Redesigning a minibinder for an SGNH/GDSL hydrolase

The target is an SGNH/GDSL hydrolase family protein from a Clostridiales bacterium.

Target sequence: MKDILRAELWGDSIGRGVIYDEQRRRYAVGRPSYADILRENDLVDIQNHARFGATVVEGLADFMQAGDLIGTSVLIQYGGNDCNFAWEQIAEAPEGAHSPKVPLELFEETLHQFVKAVRAVGKQPILVTLPPLHADSFFSWVTQGIDADNVLKFLGEAAHVYRWQERYSLAVLRVARAAGVKVFDVRDAFLAADDFPALMCPDGMHPNLAGHAHIAAAAQLALPSLLRQAE

Starting binder: GEREERKIKKEILAEQIERNEKKLDKLIERYANAKEDGLTKKQKEETMAEIKKYEDIVFHPDKEYRFLSLEDEIDEARDENQ

Backbone model:
């Protein structure tokens, strides 16, 4: 009998394969995404529940309503939308109070609840870290058409966007350590790359197609061990 | 029989999933390019609502397709034990 590795992916735009097509100078849904590569090569049968723009709060709510799914392991990949700000509002009032879409403490608490919910249905949670943010590209991208000096006033420096998102990846790692949850460390795979910027779209946030291939290569090495120990 | 009906249902679901994923991809691209394409606030909100709708339309048949594939594996295992 052939044992096919199975996993569910709960995530956001990265899991949906959203890229910026530089030749067309437009966003597109890129093919193949890392999930497509894994599925097409018979490495892992991934049931993709990633939703465009999802936060971990929305993901948990959807998971609680989905009922029993086929996979035995659940990959949980959120944070990119959670940590993001309403940059236009910041540009209009940089000294005002501004919060990310999901504050860090709520993000971390919701990840704990997500892990608990996955275990409650008899499945193994696996937490996935974020691709690192390319600060200069991201800052330039999100400030197009708004007052970049005011956004910079709020940030103190452009690099703060990178350090801020890093706190969310560290929250993923804290939850994994505290709950005894395995990690697929996409962040580390990108940090280890010789030419990290070449793996990222010009928005500094989404992996491009080469970045998706890089994630798939890392998954080929890591997921079989992570998934088989889940049984 | 039951296995043949399952095969036909999987083929119908696969076609439905592919068609609706293409529609979903176009909606996502419309929303992601909203600023450069000059979509109004109302148009952006309507597009996001359609994205969520098509995500659900794709998700449910995909779940059913994968459940049917698990049944195929059970049949394969049963055949090997005979």
């Amino acid at each position: 009998m052939k044992d096919i590795l199975r996993a569910e992916l709960w995530g956001d735009s990265i899991g949906r394969g959203v890229i910026y097509d530089e030749q067309r100078r437009r966003y597109a849904v890129g093919r193949p995404s890392y999930a497509d590569i894994l599925r097409e090569n018979d490495l892992v049968d991934i049931q993709n529940h990633a939703r465009f723009g999802a936060t971990v709060v929305e993901g948990l709510a959807d998971f609680m309503q989905a009922g029993d799914l086929i996979g035995t392991s659940v990959l949980i990949q959120y944070g990119g939308n959670d940590c993001n700000f309403a940059w236009e509002q910041i540009a209009e009032a940089p000294e005002g109070a501004h919060s990310p879409k999901v504050p860090l403490e709520l993000f971390e608490e919701t990840l704990h609840q997500f892990v608990k919910a996955v275990r409650a249905v008899g499945k193994q949670p696996i937490l996935v870290t974020l691709p690192p943010l390319h600060a200069d590209s991201f800052f330039s991208w999100v400030t197009q058409g708004i007052d970049a000096d005011n956004v910079l006033k709020f940030l103190g420096e452009a690099a703060h966007v990178y350090r801020w998102q890093e706190r969310y990846s560290l929250a993923v790692l804290r939850v994994a350590r505290a709950a005894g949850v395995k990690v697929f460390d996409v962040r580390d795979a990108f940090l280890a790359a010789d030419d990290f910027p070449a793996l990222m779209c010009p928005d500094g946030m989404h992996p491009n197609l080469a970045g998706h291939a890089h994630i798939a290569a890392a998954a080929q090495l890591a997921l079989p061990s992570l998934l088989r120990q889940a049984e | 029989g039951e296995r043949e009906e399952r095969k036909i249902k999987k083929e119908i679901l696969a076609e439905q999933i592919e068609r609706n994923e293409k529609k979903l991809d176009k909606l996502i691209e419309r929303y992601a390019n909203a600023k450069e394409d000059g979509l109004t606030k109302k148009q952006k909100e309507e597009t996001m609502a359609e994205i969520k709708k098509y995500e659900d339309i794709v998700f449910h048949p995909d779940k059913e397709y994968r459940f049917l594939s698990l049944e195929d594996e059970i049949d394969e295992a049963r055949d090997e034990n005979q």

Every structure and outcome here comes from computational prediction, and none has been measured.

Step 1. With tryptophan in place of the binder's Glu55, phenylalanine in place of Leu70 and Glu80, and isoleucine in place of Glu73, the target is predicted to be bound far more weakly. On the second helix, Glu55 forms a salt bridge with target Arg51 and a hydrogen bond to the Phe52 backbone. Tryptophan trades these for contacts around target Trp10 and His49, and the binder shifts. Positions 70 and 73 also lose hold of target Ile70 and Arg6, so the blame may be shared. The starting binder remains the working design.

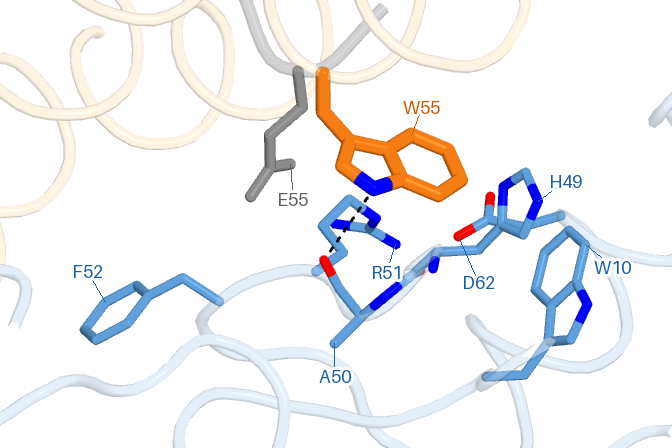
Tryptophan in place of Glu55 near target Trp10, His49, Arg51 and Phe52, with the old side chain gray, the new one orange and target residues blue. Throughout, dashed lines are the polar contacts of just the one model drawn; only those that persist from model to model count as bonds in the text.

Step 2. The thing to know about leucine in place of Ala77 and isoleucine in place of Glu80 is that they leave the modelled interaction about the same. Neither steadily touches the target from this end of the second helix, so the added hydrophobic surface seems to have nothing to cover. Neither is kept.

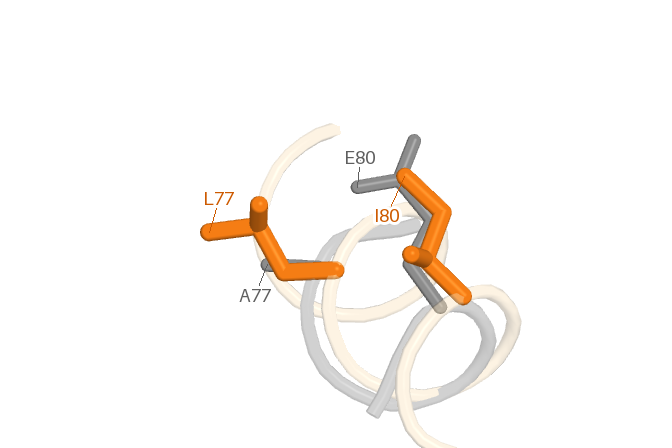
Leucine in place of Ala77 and isoleucine in place of Glu80, with the old binder overlaid on the new pose.

Step 3. With methionine in place of Glu29, serine in place of Lys63, tyrosine in place of Arg66 and arginine in place of Glu80, the complex shows severely impaired predicted binding. Position 29, on the first helix, loses its hydrogen bond to the backbone of target Val29. Serine cannot match lysine's reach to the backbone of target Ala66 and Asp68, and tyrosine gives up a salt bridge with target Asp45. These polar losses probably add up, and the set is dropped.

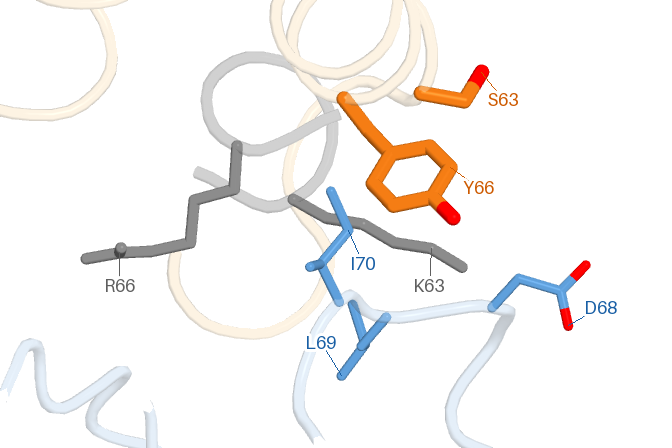
Tyrosine in place of Arg66 and serine in place of Lys63 near target Asp68, Leu69 and Ile70, with the old binder overlaid on the new pose.

Step 4. When alanine in place of Glu36 and leucine in place of Pro61 enter the working design, predicted binding improves. Contacts don't explain it: Glu36 only grazes target Tyr20 and Arg25, and neither new residue holds the target. Proline lacks the backbone NH a helix uses for hydrogen bonding, so leucine may steady the second helix. Both substitutions are carried forward.

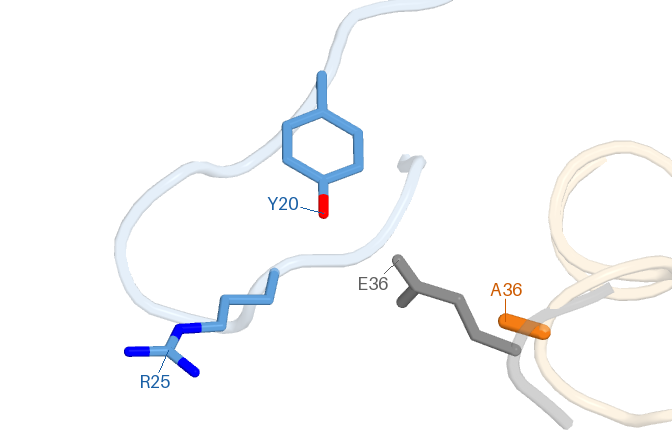
Alanine in place of Glu36, with target Tyr20 and Arg25.

Step 5. The expected consequence of tyrosine in place of Leu24, valine in place of Ile28, phenylalanine in place of Glu29 and methionine in place of Asn33 is much weaker binding. No reliable binding arrangement emerges, so the new contacts are unknown. In the working design, which stays, Ile28 rests against target Val29 and Phe52, while Glu29 and Asn33 hydrogen-bond to the backbone of target Val29 and Tyr27. Hydrophobic replacements cannot supply that polar pairing along the target's strand.

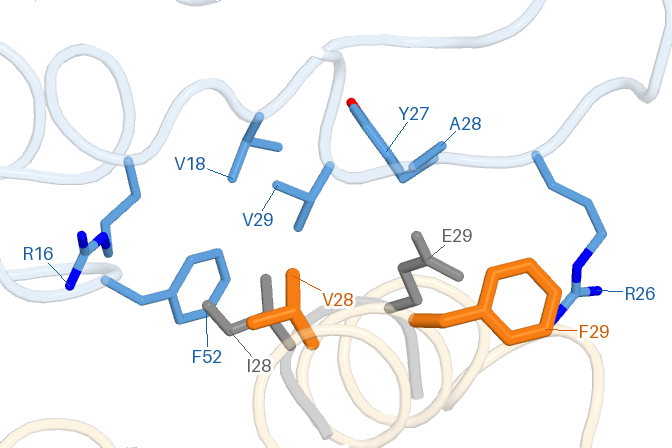
Valine in place of Ile28 and phenylalanine in place of Glu29, overlaid on the earlier pose near target Tyr27, Ala28, Val29 and Phe52.

Step 6. With asparagine in place of Asp25, leucine in place of Glu29, lysine in place of Arg66 and arginine in place of Glu73, the target is predicted to be held far less well. Lysine preserves the salt bridge to target Asp45, but neutral asparagine loses the one to target Arg31. Leucine lies along the strand without hydrogen-bonding to it, and position 73 now brings a positive charge close to target Arg6, its former partner. The set is discarded.

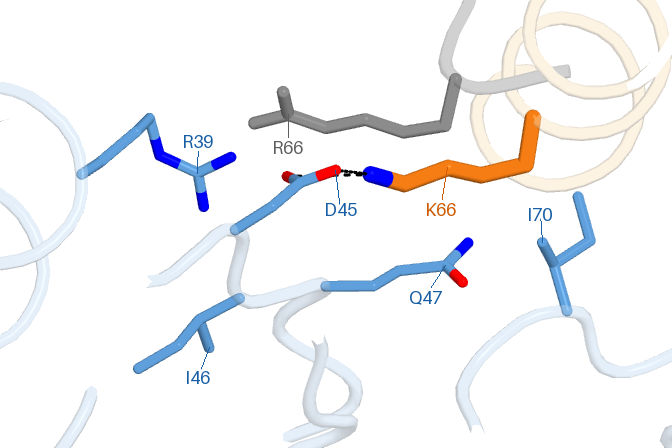
Lysine in place of Arg66, with target Arg39, Asp45, Gln47 and Ile70.

Step 7. Serine in place of Ala34 and aspartate in place of Ala36 leave the computed interaction essentially alone. Neither position has a lasting target contact, before or after, and the alanines stay. Since an acid can return to position 36 at little apparent cost, the gain in step 4 may owe more to Leu61.

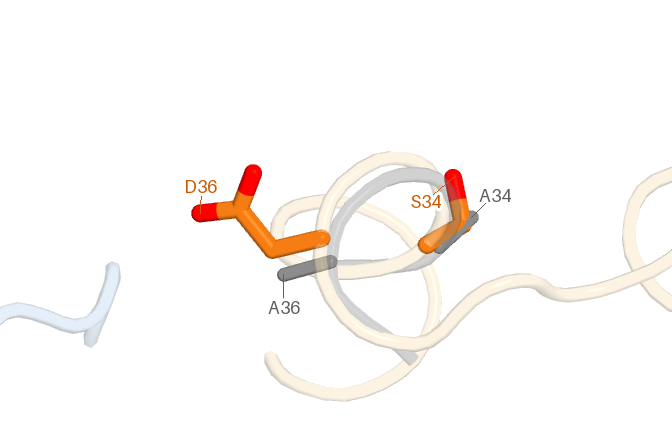
Serine in place of Ala34 and aspartate in place of Ala36, with no target residue close enough to draw.

Step 8. With glutamine in place of Ala32 and proline in place of Leu61, the complex shows impaired predicted binding. Alanine sits against target Tyr27, and glutamine also reaches Val18 and Phe52, though a polar amide may suit these hydrophobic neighbors poorly. The returning proline could equally be responsible, and nearby binder Lys63 loses its bond to the backbone of target Ala66. Neither substitution is adopted.

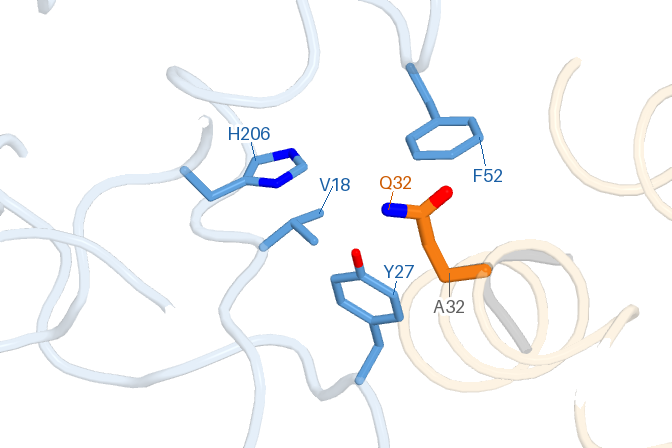
Glutamine in place of Ala32, with target Val18, Tyr27 and Phe52.

Step 9. When the working design takes lysine in place of Glu29, threonine in place of Lys35, aspartate in place of Glu55 and leucine in place of Arg66, predicted binding is greatly weakened. The new lysine sits near the like charge of target Arg26, and leucine gives up the bridge to target Asp45. Aspartate still pairs with target Arg51, but hydrogen bonds to the target backbone at Val29, Gln144 and Phe52 disappear. Binder Met48 and Ile51 also come off Phe52. Nothing is kept.

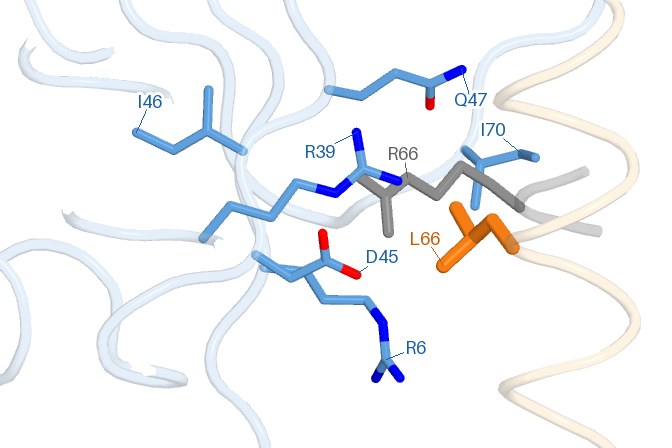
Leucine in place of Arg66, with target Arg6, Arg39, Asp45 and Ile70.

Step 10. The consequence of phenylalanine in place of Asn33, leucine in place of Lys52, arginine in place of Glu55 and aspartate in place of Glu73 is a large predicted loss of binding. The model cannot place this variant confidently, so explanations are tentative. Phenylalanine removes the amide that bonds to the backbone of target Tyr27, and arginine would put a positive charge beside target Arg51. The working design stands.

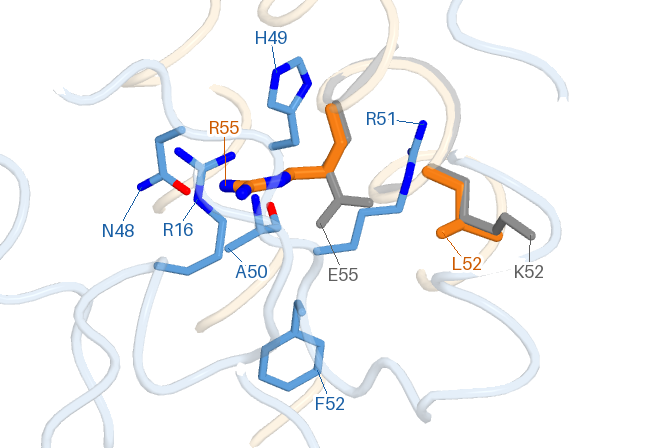
Arginine in place of Glu55 and leucine in place of Lys52, overlaid on the earlier pose near target His49, Arg51 and Phe52.

Step 11. With serine in place of Asn20, glutamine in place of Glu50, asparagine in place of Asp62 and alanine in place of Arg66, the target is predicted to be bound better. Positions 20 and 50 lie off the interface, and 62 only brushes target Gln47. Arg66 pairs with target Asp45 but also sits near the positive Arg39. Alanine gives up both and keeps contact with target Ile70, while binder Phe67 settles against target Leu69. Less repulsion and closer packing may outweigh the lost salt bridges, including binder Glu55's to target Arg51, though no substitution is tested alone. This becomes the working design.

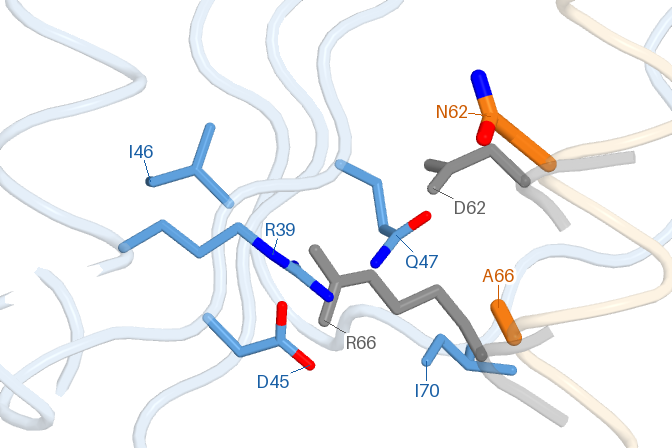
Alanine in place of Arg66 and asparagine in place of Asp62, with target Arg39, Asp45, Gln47 and Ile70.

Step 12. Serine in place of Tyr31, phenylalanine in place of Ile51, leucine in place of Phe59 and glutamine in place of Ala77 weaken the modelled interaction. Phe59 spreads its ring across target Trp10, His49, Ala66 and Leu69, whereas leucine keeps only His49. The binder shifts, position 51 moves from target Phe52 toward Arg16 and Arg51, and binder Ile28 and Met48 leave Phe52 too. Poorer hydrophobic packing is a likely cause, and the set is dropped.

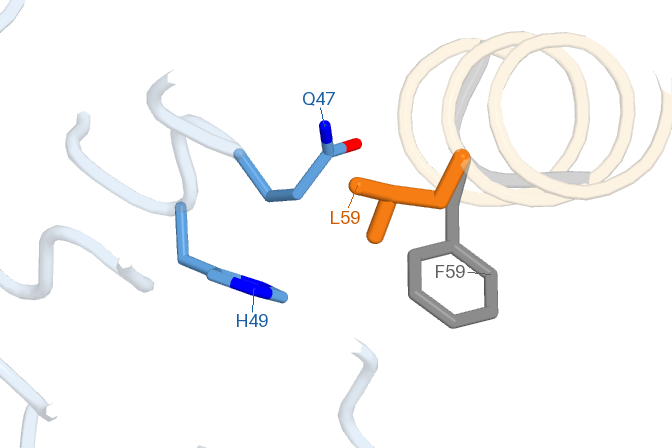
Leucine in place of Phe59 near target Gln47 and His49, with the old binder overlaid on the new pose.

Step 13. With lysine in place of Glu2, glutamate in place of Gln43 and Gln50, and arginine in place of Gln82, the complex shows roughly unchanged predicted binding. None of these positions keeps a target contact, which probably explains their tolerance of altered charge. The result also suggests Gln50 contributes little to step 11. The working design is left as it is.

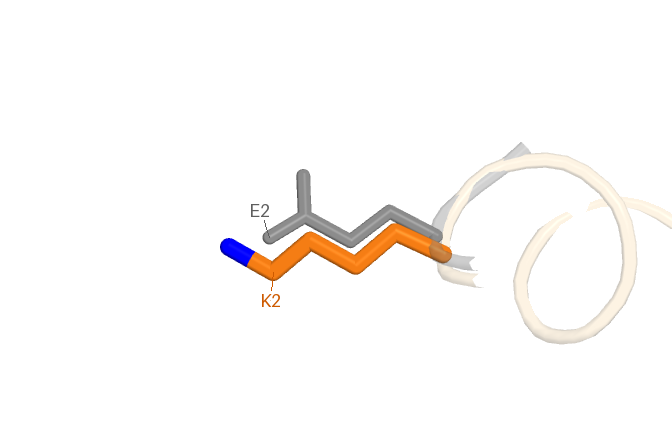
Lysine in place of Glu2, with no target residue close enough to draw.

Step 14. When arginine in place of Asp25, aspartate in place of Glu29, leucine in place of Met48 and isoleucine in place of Glu55 are introduced, predicted binding falls sharply. No trustworthy placement is found. Arginine would plausibly repel target Arg31, aspartate may be too short to reach the target's Val29 backbone, and isoleucine's side chain cannot hydrogen-bond to the backbone of target Phe52. None is carried forward.

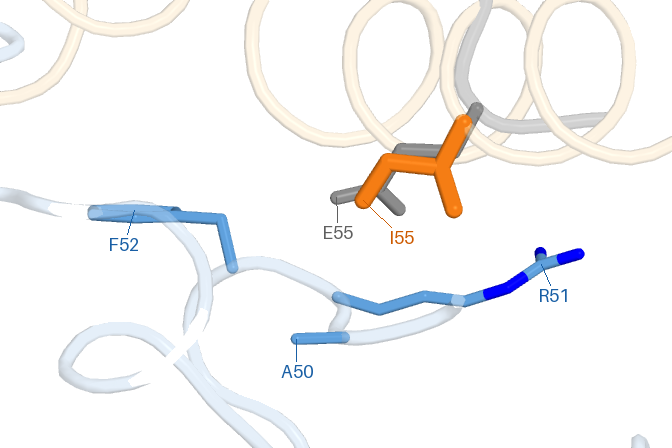
Isoleucine in place of Glu55, overlaid on the earlier pose near target Ala50, Arg51 and Phe52.

Step 15. The expected consequence of isoleucine in place of Lys63 and asparagine in place of Glu80 is weakened binding. Position 80 is clear of the target either way, making Lys63 the likelier explanation. Its long, amine-tipped side chain bonds to the backbone of target Ala66 and Asp68, while isoleucine merely skims target Gln47. Binder Phe59 also loses touch with target Leu69. The pair is discarded.

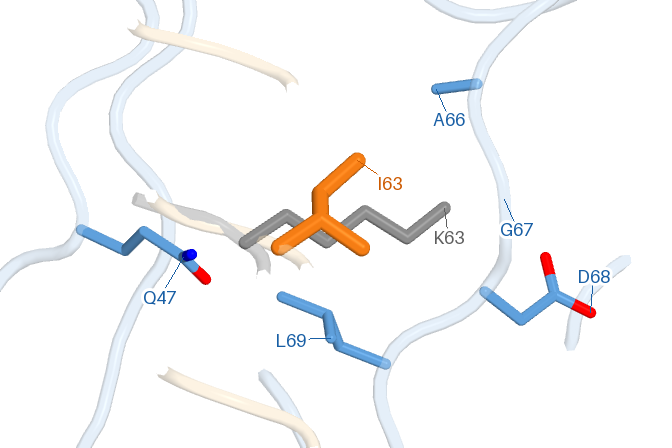
Isoleucine in place of Lys63, with target Gln47, Ala66, Asp68 and Leu69.

Step 16. With glutamate in place of Tyr31, serine in place of Lys35, valine in place of Ile51 and tryptophan in place of Ala66, the target is predicted to be bound less well. Tryptophan touches more of the target, including Arg6, Asp45 and Gln47. However, binder positions 28, 48 and 51 lose contact with target Phe52, and hydrogen bonds to the target backbone at Gln144 and Val29 vanish. The added bulk apparently cannot make up for this, and the working design stays.

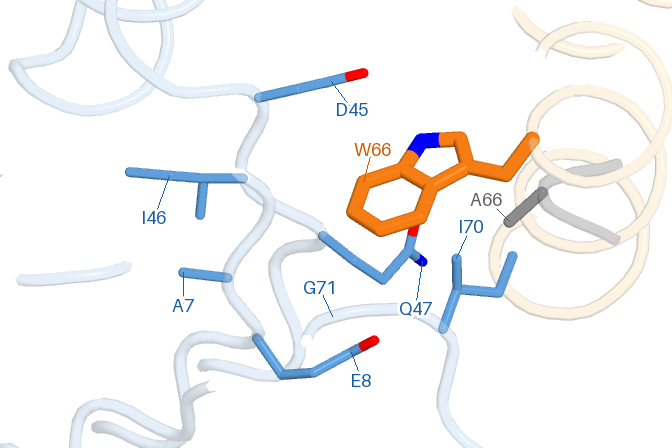
Tryptophan in place of Ala66, with target Asp45, Ile46, Gln47 and Ile70.

The best design comes from step 11 and carries Ser20, Ala36, Gln50, Leu61, Asn62 and Ala66. It is predicted to bind far better than the starting binder, with a confidently modelled interface.

Final binder: GEREERKIKKEILAEQIERSEKKLDKLIERYANAKADGLTKKQKEETMAQIKKYEDIVFHLNKEYAFLSLEDEIDEARDENQ

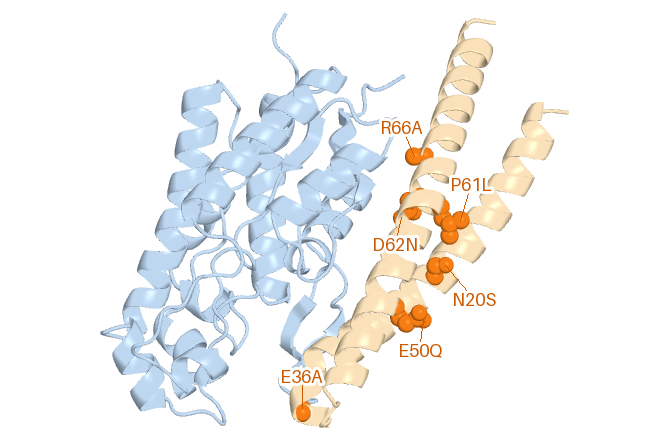
The final complex, with the target pale blue, the binder pale orange and side chains that differ from the start as orange spheres.

So what does this target want? Substitutions come in groups, so single-position lessons are inferences. The predictions favor hydrophobic cover for target Phe52 from binder Ile28, Tyr31, Met48 and Ile51, and aromatic rings at binder positions 59 and 67 around target Leu69. They favor polar side chains that reach the target's backbone: Glu29, Asn33, Lys35, Glu55 and Lys63. Every variant replacing Glu29 or Glu55 fares far worse, even with aspartate. Acids at binder positions 25, 37, 56 and 73 complement target Arg31, Arg26, Arg51 and Arg6.

The predictions also favor small side chains at binder positions 32 and 66, and leucine over proline at 61. They argue against putting positive charge beside the target's arginines, stripping the packing around its Phe52, or trading hydrogen bonds to its backbone for hydrophobic bulk.